# Fitting a helical minibinder to an NTF2 family protein

The surface this binder covers belongs to a bacterial nuclear transport factor 2 (NTF2) family protein. It takes in a helix and the neighbouring strands and loops, where methionine, leucine, valine and aromatic side chains lie among arginines, lysines and a glutamate. The binder has 63 residues and meets the site with two helices.

Target sequence: MTRAEQVGLAWEKAYMRGDYSSIEELLHPDYICFDHRMGMEVDFEAEKSLVKTVSQFLTLSTLKILYENDDVMVGLVFSKYKEVPPRFMASMITGHFKDGKLFRNEIVREVLDYDPAETRDWNWEDYE

Starting binder: MSKNLTKEEKLIEQLKKLAFRTIYTLDYIADNYKDKEEKKKAFKTLIKVLEEEKEEIEKEAKQ

The predicted pose of the binder on its target:
């Protein structure tokens, strides 16, 4: 299992299981998230507060690792917000490593006007 | 068994409303605050308010 795959699984545990221990072990002490939708940095405690608030009411697809090396990872993930009608989002995530730990996470996210599962060979029930 | 779920269903519904209000407020801040320092203040306020509201919802559900 690669470092990027470990990061993806650690965030999956946080979102879907409420277990933050795995991601906390992978973070550099100076970890910061940059949210390109907001145009601002978000520290881990604020990020965790947001995740804890919304996670029960969304479903995440698996983070697909598109690229990784010792310094960086790039992944794509989809989310379904359990509204009526549902709201869908795509997120491109770039993670930067320092000393083998996730040092900086950059998120580009976009609200979708279509269901991403309809163009793929998976379905939301696989991740619920 | 189903009558006990009514209290839990009320808790879940209030938490769901908070979750989506939080998401919509993030979008509102991103779209409507152009000054970076004002945006940071609005975001910090959102985090504080969501944590306070979540605590209050959970406290009320225990009664």
């Amino acid at each position: 299992m690669t470092r990027a795959e470990q990061v993806g699984l650690a965030w999956e545990k946080a979102y879907m299981r409420g277990d933050y221990s795995s991601i906390e072990e992978l973070l550099h002490p100076d970890y910061i998230c940059f949210d390109h939708r907001m145009g601002m940095e978000v520290d881990f405690e604020a990020e965790k507060s947001l995740v804890k608030t919304v996670s029960q009411f969304l479903t995440l697809s698996t983070l697909k690792i598109l690229y990784e090396n010792d310094d960086v990872m790039v992944g794509l993930v989809f989310s379904k917000y359990k509204e009526v009608p549902p709201r869908f989002m795509a997120s491109m995530i770039t993670g930067h490593f320092k000393d083998g730990k996730l040092f900086r996470n950059e998120i580009v996210r976009e609200v979708l006007d279509y269901d991403p599962a309809e163009t793929r060979d998976w379905n939301w029930e696989d991740y619920e | 068994m189903s009558k006990n779920l009514t209290k839990e269903e009320k808790l879940i519904e209030q938490l769901k409303k908070l979750a989506f209000r939080t998401i919509y407020t993030l979008d509102y801040i991103a779209d409507n605050y152009k000054d970076k320092e004002e945006k940071k203040k609005a975001f910090k306020t959102l985090i504080k308010v969501l944590e306070e509201e979540k605590e209050e919802i959970e406290k009320e559900a225990k009664q």

All structures and outcomes here come from computation, and none has been checked at the bench.

Each trial makes one or two substitutions in the reference, meaning the best design so far. Substitutions are always in the binder, and target residues are identified as such.

## The first helix and its partners

What happens to the starting design with F20D+A30G? It becomes far less likely to bind, by the model. On the first helix, F20 rests against target Y81, K82 and E83, while A30 touches target R37 and M38. The variant has no reliable pose to inspect. Aspartate could put a negative charge beside target E83, and glycine tends to loosen a helix, so either or both may be responsible.

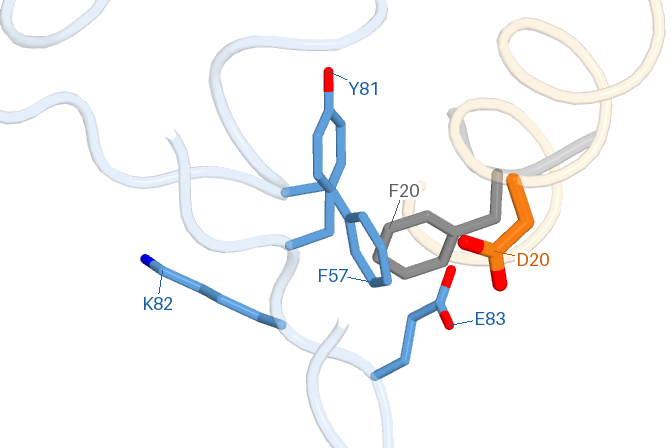
F20D beside target F57, Y81, K82 and E83, with the old side chain in gray, the new one in orange and target residues in blue. Each close-up shows one of several predicted models, with close polar atoms joined by dashes; the text counts only contacts that most of the models share.

How does A19V+E51D fare? Predicted binding is sharply reduced. A19 nestles against target T53, V54 and F57, and E51, on the second helix, hydrogen-bonds to target S49. The model cannot place this variant with confidence. A branched valine may be too bulky for the alanine's space, although the trial does not separate that from shortening the acid at 51.

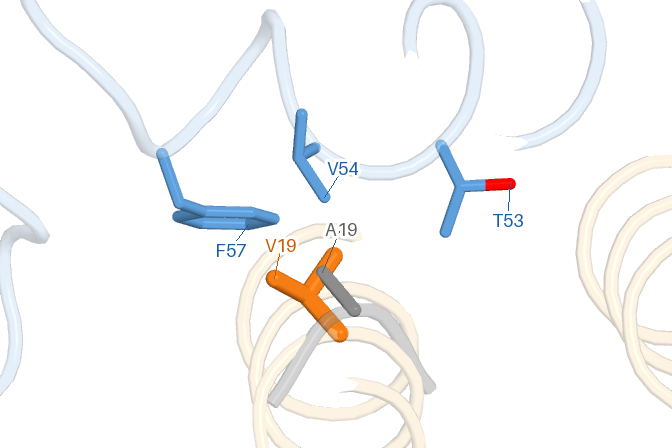
A19V with target T53, V54 and F57.

What does L26E do? Predicted affinity is much lower. The leucine lies against target M38, whereas the glutamate forms a salt bridge with target R109. Elsewhere, K40 gains contact with target M40, but K16 loses its hydrogen bond to the backbone of target K82, and D31 its salt bridge to target R37. The new ion pair apparently cannot repay the cost of putting a charge in a hydrophobic contact.

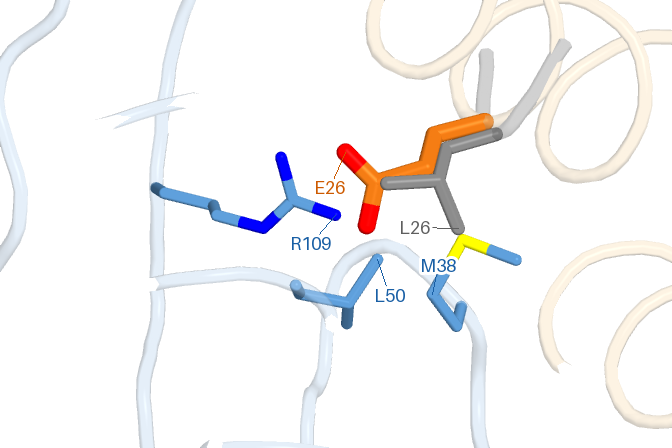
L26E among target M38, L50 and R109.

And D27L+I47H? The pair is far inferior by the score. D27 forms salt bridges with target R37 and R87, and I47, on the second helix, covers target A46 and L50. No dependable pose emerges for the variant. A greasy leucine among arginines and a polar histidine on a hydrophobic patch are both plausible mismatches, but their effects cannot be told apart.

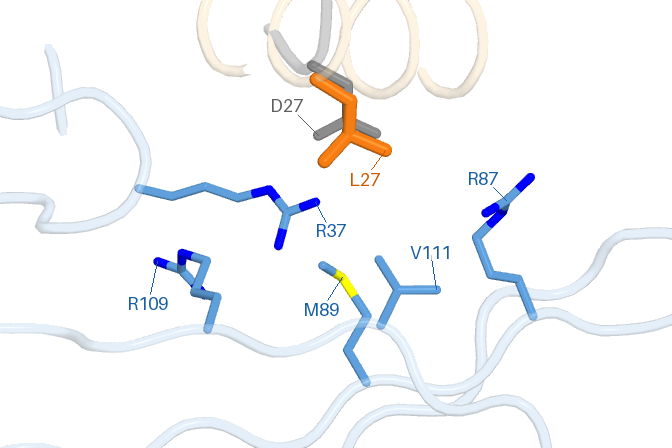
D27L near target R37, R87 and R109.

Does E13L change anything? Predicted binding is improved, and this variant replaces the starting design as the reference. Position 13, on the first helix, makes no lasting contact with the target as either residue, so the contacts do not explain the gain. Leucine might stabilize the binder's own fold, but that is conjecture.

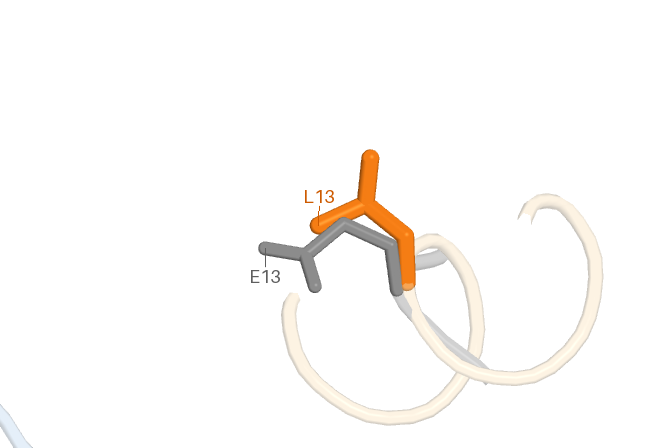
E13L, with no target residue near enough to be drawn.

## Along the target helix and its adjoining loop

What comes of I12V+F43M? The model rates binding as much less likely. I12 touches target F57, and the ring of F43, on the second helix, spreads across target M40, V42, A46 and L50. Both replacements remain hydrophobic but offer less surface. Thinner packing in two places might explain the drop, though there is no trustworthy pose to confirm it.

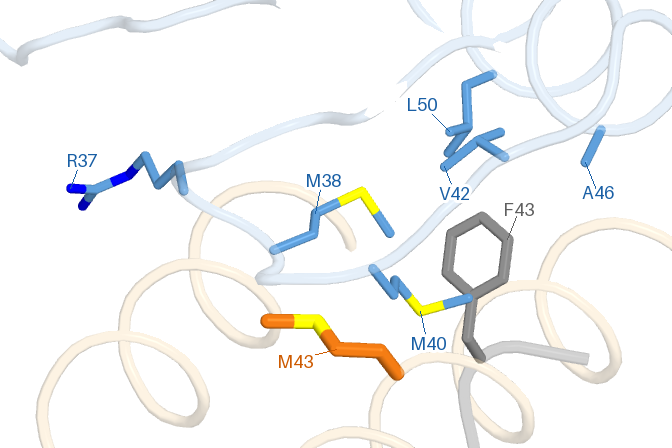
F43M facing target M38, M40, V42, A46 and L50.

How about I12Y+K54R? Predicted affinity is higher, and both substitutions join the reference. Tyrosine keeps the contact with target F57 and extends to target Q56. On the second helix, K54 only grazes target K52 and T53, while arginine lies along that lysine and hydrogen-bonds to target T53 and the backbone of target S49. The added contacts seem to outweigh having like charges close together, although neither substitution can be credited alone.

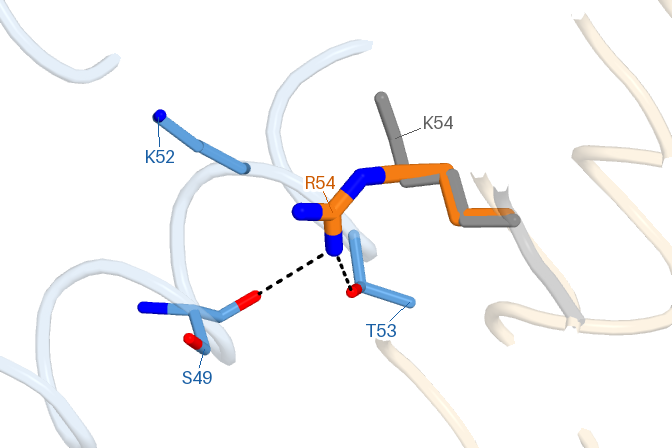
K54R alongside target S49, K52 and T53.

Where does L15E+Y24G leave the design? Predicted binding is essentially unchanged, so the reference stays. Glutamate at 15 leans on target F57, as leucine does, and adds a hydrogen bond to target Q56. Glycine at 24 gives up the tyrosine's hydrogen bond to target E83. A gain and a loss may cancel, or both of these first-helix positions may simply be tolerant.

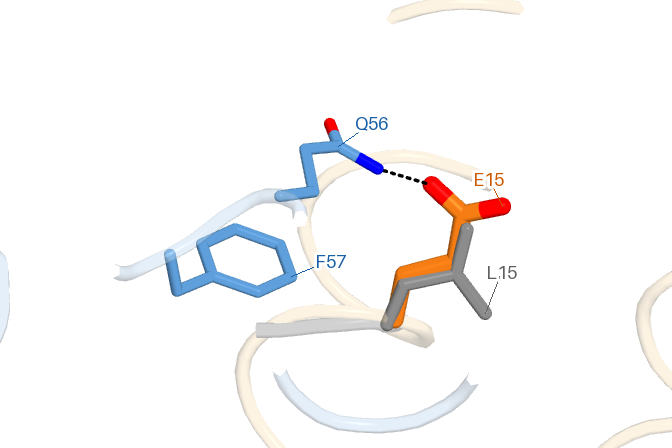
L15E next to target Q56 and F57.

## The target's arginines and methionines

What is the effect of A30M? The variant is inferior by the score and is set aside. In the current reference, A30 touches target R37. Methionine reaches target M38 as well, and F43 also picks up that residue, but L26 and I29 both lose it. The longer side chain appears to displace its neighbours from a surface they already cover.

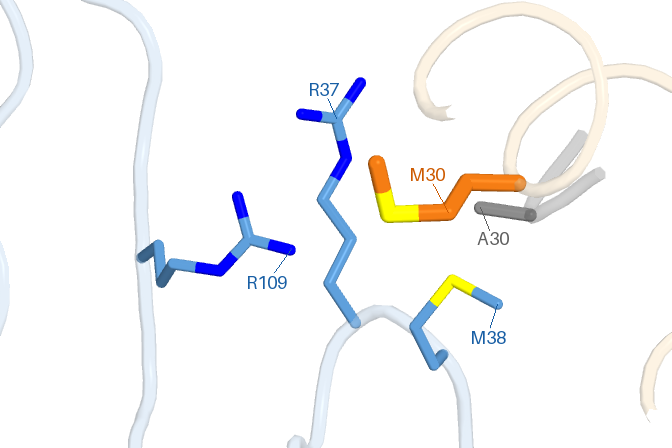
A30M with target R37, M38 and R109.

How does the model respond to K16R+D27E? It finds the variant more likely to bind, and both substitutions are carried forward. R16 does what the lysine does, touching target F57 and hydrogen-bonding to the backbone of target K82. E27 keeps the salt bridge to target R87 and also settles against target R37. Meanwhile Y24 gains packing with target E83, K39 gains it with target M38, and L26 shifts from target M38 to target L50. Longer side chains of the same charge may allow a slightly different seating, but their separate contributions are unknown.

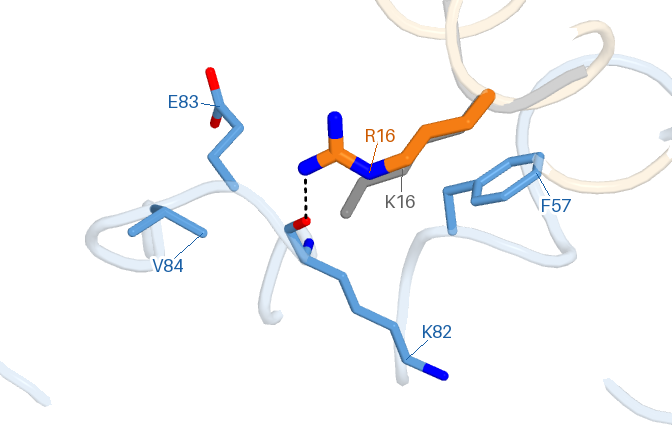
K16R near target F57, K82 and E83.

What follows from L18V+K39L? Predicted affinity is far lower. L18, on the first helix, sits against target T53, which the shorter valine scarcely reaches. On the second helix, leucine at 39 touches target M38 and M40 but cannot make the lysine's hydrogen bond to the backbone of target M38. F20, Y24 and L26 also lose packing, suggesting that one or both substitutions disturb the wider interface.

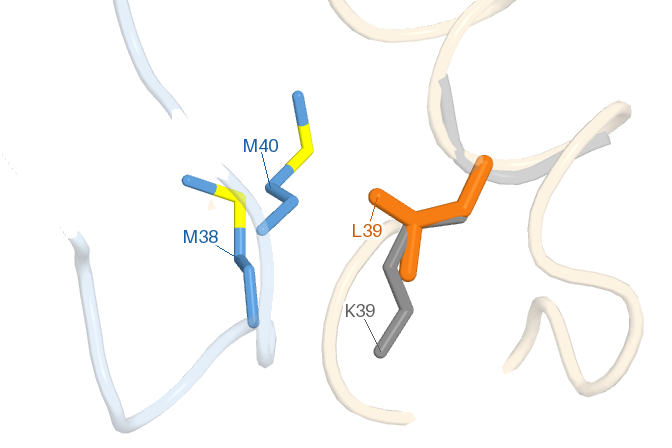
K39L beside target M38 and M40.

## The second helix and the edges of the site

What does L50I+E51D bring? Predicted binding is improved, making this the new reference. The binder's L50 touches target S49, whereas isoleucine there meets target L50 and T53, a more hydrophobic setting. D51 preserves the hydrogen bond to target S49 with less packing. E27 gains salt bridges to target R37 and R109, L26 returns from target L50 to target M38, and Y24 and K39 shed some packing. The gain belongs to the pair, but since E51D is acceptable here, A19V looks the likelier cause of the drop with A19V+E51D.

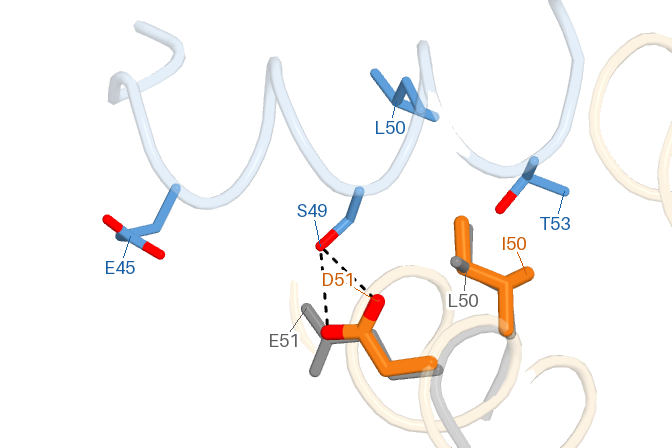
L50I+E51D opposite target E45, S49, L50 and T53.

Does D31E make a difference? Predicted affinity stays about level, and D31 is retained. The aspartate, on the first helix, forms a salt bridge with target R37, while glutamate only brushes that arginine. K40 gains contact with target M40. This salt bridge may be worth little, as is common for ion pairs exposed to water.

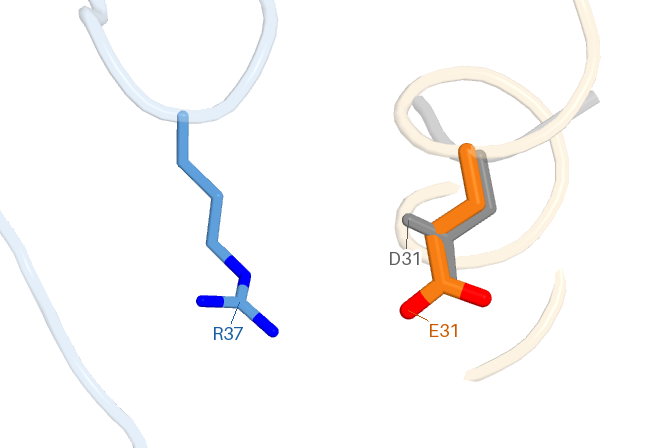
D31E and target R37.

What about L15K+Y24F? By the model, it is about as likely to bind as the reference, which stands. Lysine maintains the leucine's contact with target F57, presumably through its hydrocarbon stem. Phenylalanine lacks the tyrosine hydroxyl and loses the hydrogen bond to target E83. Elsewhere, T22 meets target V54, L26 meets target L50, and R54 bonds to the backbone of target S49. Again, the bond from Y24 seems dispensable.

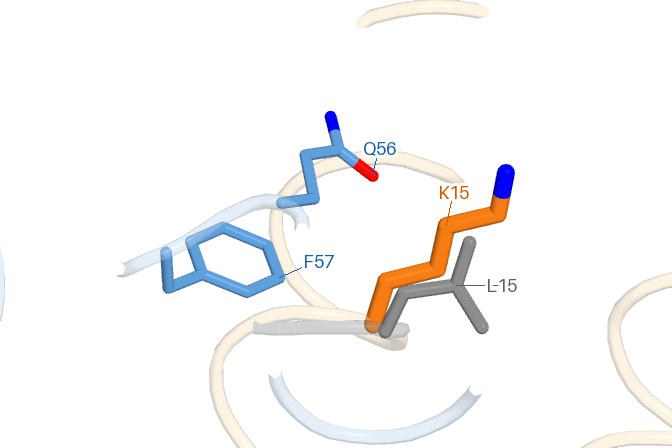
L15K by target Q56 and F57.

## Around the target's aromatic residues

How does A19R+Y24D turn out? Predicted binding is greatly reduced. Arginine keeps the alanine's contacts with target V54 and F57, reaches target Y81 and forms a salt bridge with target E83, while D24 loses the tyrosine's hold on the target. Y12 also parts from target Q56, R16 from the backbone of target K82, and F20 from target F57. Because other variants lose Y24 with little effect, a bulky residue at 19 wedging the helix away is the likelier explanation. Repulsion between D24 and target E83 could contribute too.

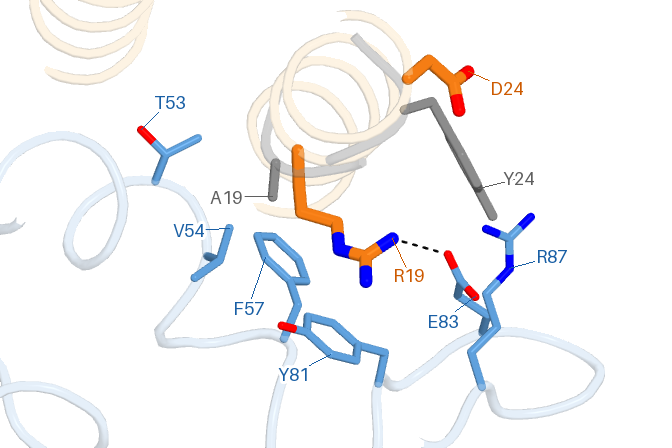
A19R+Y24D with target V54, F57, Y81 and E83.

What is the result of L15F+F43M? It is comparable by the score and is not adopted. F15 takes over the leucine's contact with target F57. M43 holds on to target M40 but lacks the ring's contacts with target V42, A46 and L50. T22 and L26 pick up target V54 and L50, respectively, and Y12 loses target Q56. Methionine is thus tolerable in this setting, so the drop with I12V+F43M may reflect the valine, the combination or the earlier background.

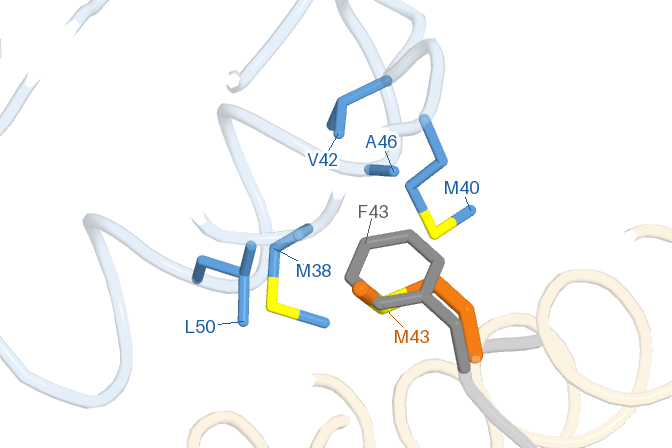
F43M over target M40, V42, A46 and L50.

## Side chains facing the target's loops

Does R16K+E27A shift the prediction? Predicted binding is roughly unchanged, and the reference is kept. Lysine reproduces the arginine's contacts with target F57 and the backbone of target K82. Alanine gives up the salt bridges to target R37 and R109, while K39 gains packing with target M38 and L26 loses it. An acid at 27 therefore appears optional, and lost salt bridges alone probably do not explain the drop with D27L+I47H.

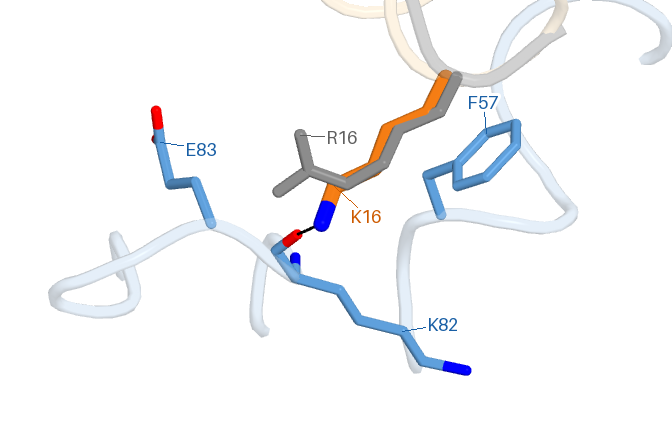
R16K beside target F57, K82 and E83.

What happens with A30E+K39L? The design is much less likely to bind, by the model. In the reference, A30 fits against target R37 and M38, and K39 hydrogen-bonds to the backbone of target M38 while touching target M40. The variant's position on the target is uncertain. Glutamate may crowd the loop, and leucine cannot donate that hydrogen bond. K39L has now appeared in two large drops, though never alone.

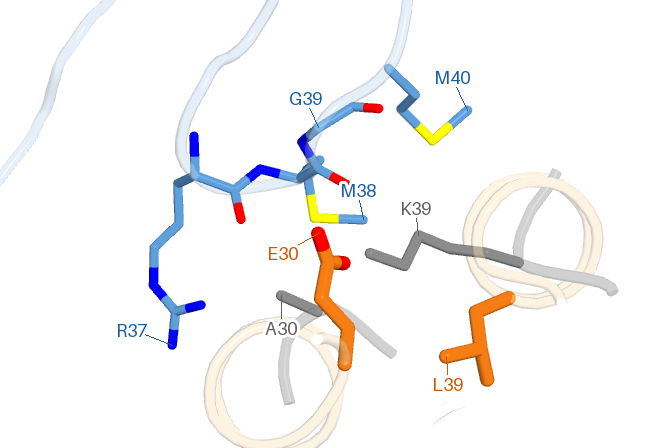
A30E+K39L, laid onto the earlier design's pose, with target R37, M38, G39 and M40.

How does L15M+K40N compare? Predicted affinity is much the same, and the reference holds. Methionine keeps the leucine's contact with target F57 and adds target T53. Position 40 only skims target M40 as either lysine or asparagine. R54 gains a hydrogen bond to the backbone of target S49, and E27 loses its salt bridges to target R37 and R109, again suggesting that those are not essential.

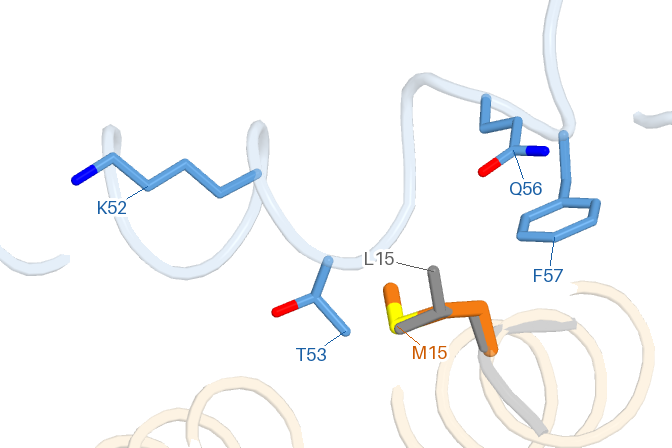
L15M near target K52, T53, Q56 and F57.

## The interface as a whole

The best design carries I12Y+E13L+K16R+D27E+L50I+E51D+K54R. It is far superior to the starting design by the score, and its interface is predicted with confidence.

Final binder: MSKNLTKEEKLYLQLRKLAFRTIYTLEYIADNYKDKEEKKKAFKTLIKVIDEEREEIEKEAKQ

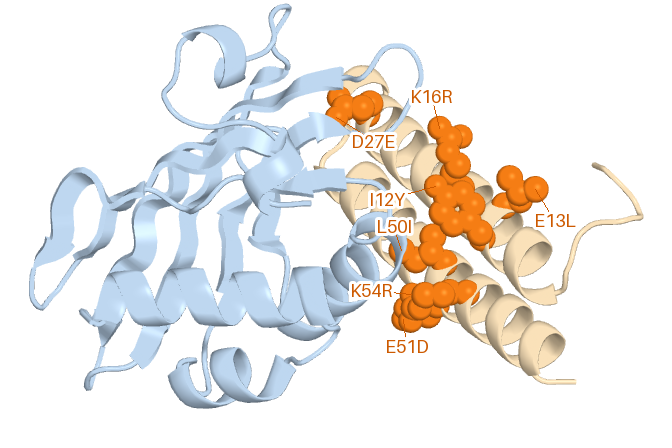
The whole final complex, with the target in pale blue, the binder in pale orange and side chains that differ from the start as orange spheres.

The predictions favor a closely fitted hydrophobic face. On the first helix, L18, F20 and I23 cover the region around target T53, V54, F57 and Y81, while L26 and I29 cover target M38. On the second, F43, I47 and I50 span the surface from target M40 to T53. Alanine seems best suited to positions 19 and 30: every variant replacing either has lower predicted affinity, though only A30M is tried alone.

Around that face, the model prefers designs with tyrosine at 12 and arginine at 54 for added reach, lysine or arginine at 16 and lysine at 39 for hydrogen bonds to the target backbone, and an acid at 51 for target S49. Most of this evidence comes from paired substitutions. Leucine at 13 helps without a steady target contact. Position 15 accepts varied side chains long enough to lie on target F57, and the polar contacts from 24, 27 and 31 appear negotiable.

The predictions argue against a negative charge at 26 and added bulk at 30. Less directly, they also disfavor bulk at 19, polar replacements at 20 and 47, valine at 12 or 18, and leucine at 39. On this surface, they favor preserving snug packing over gaining a salt bridge at its expense.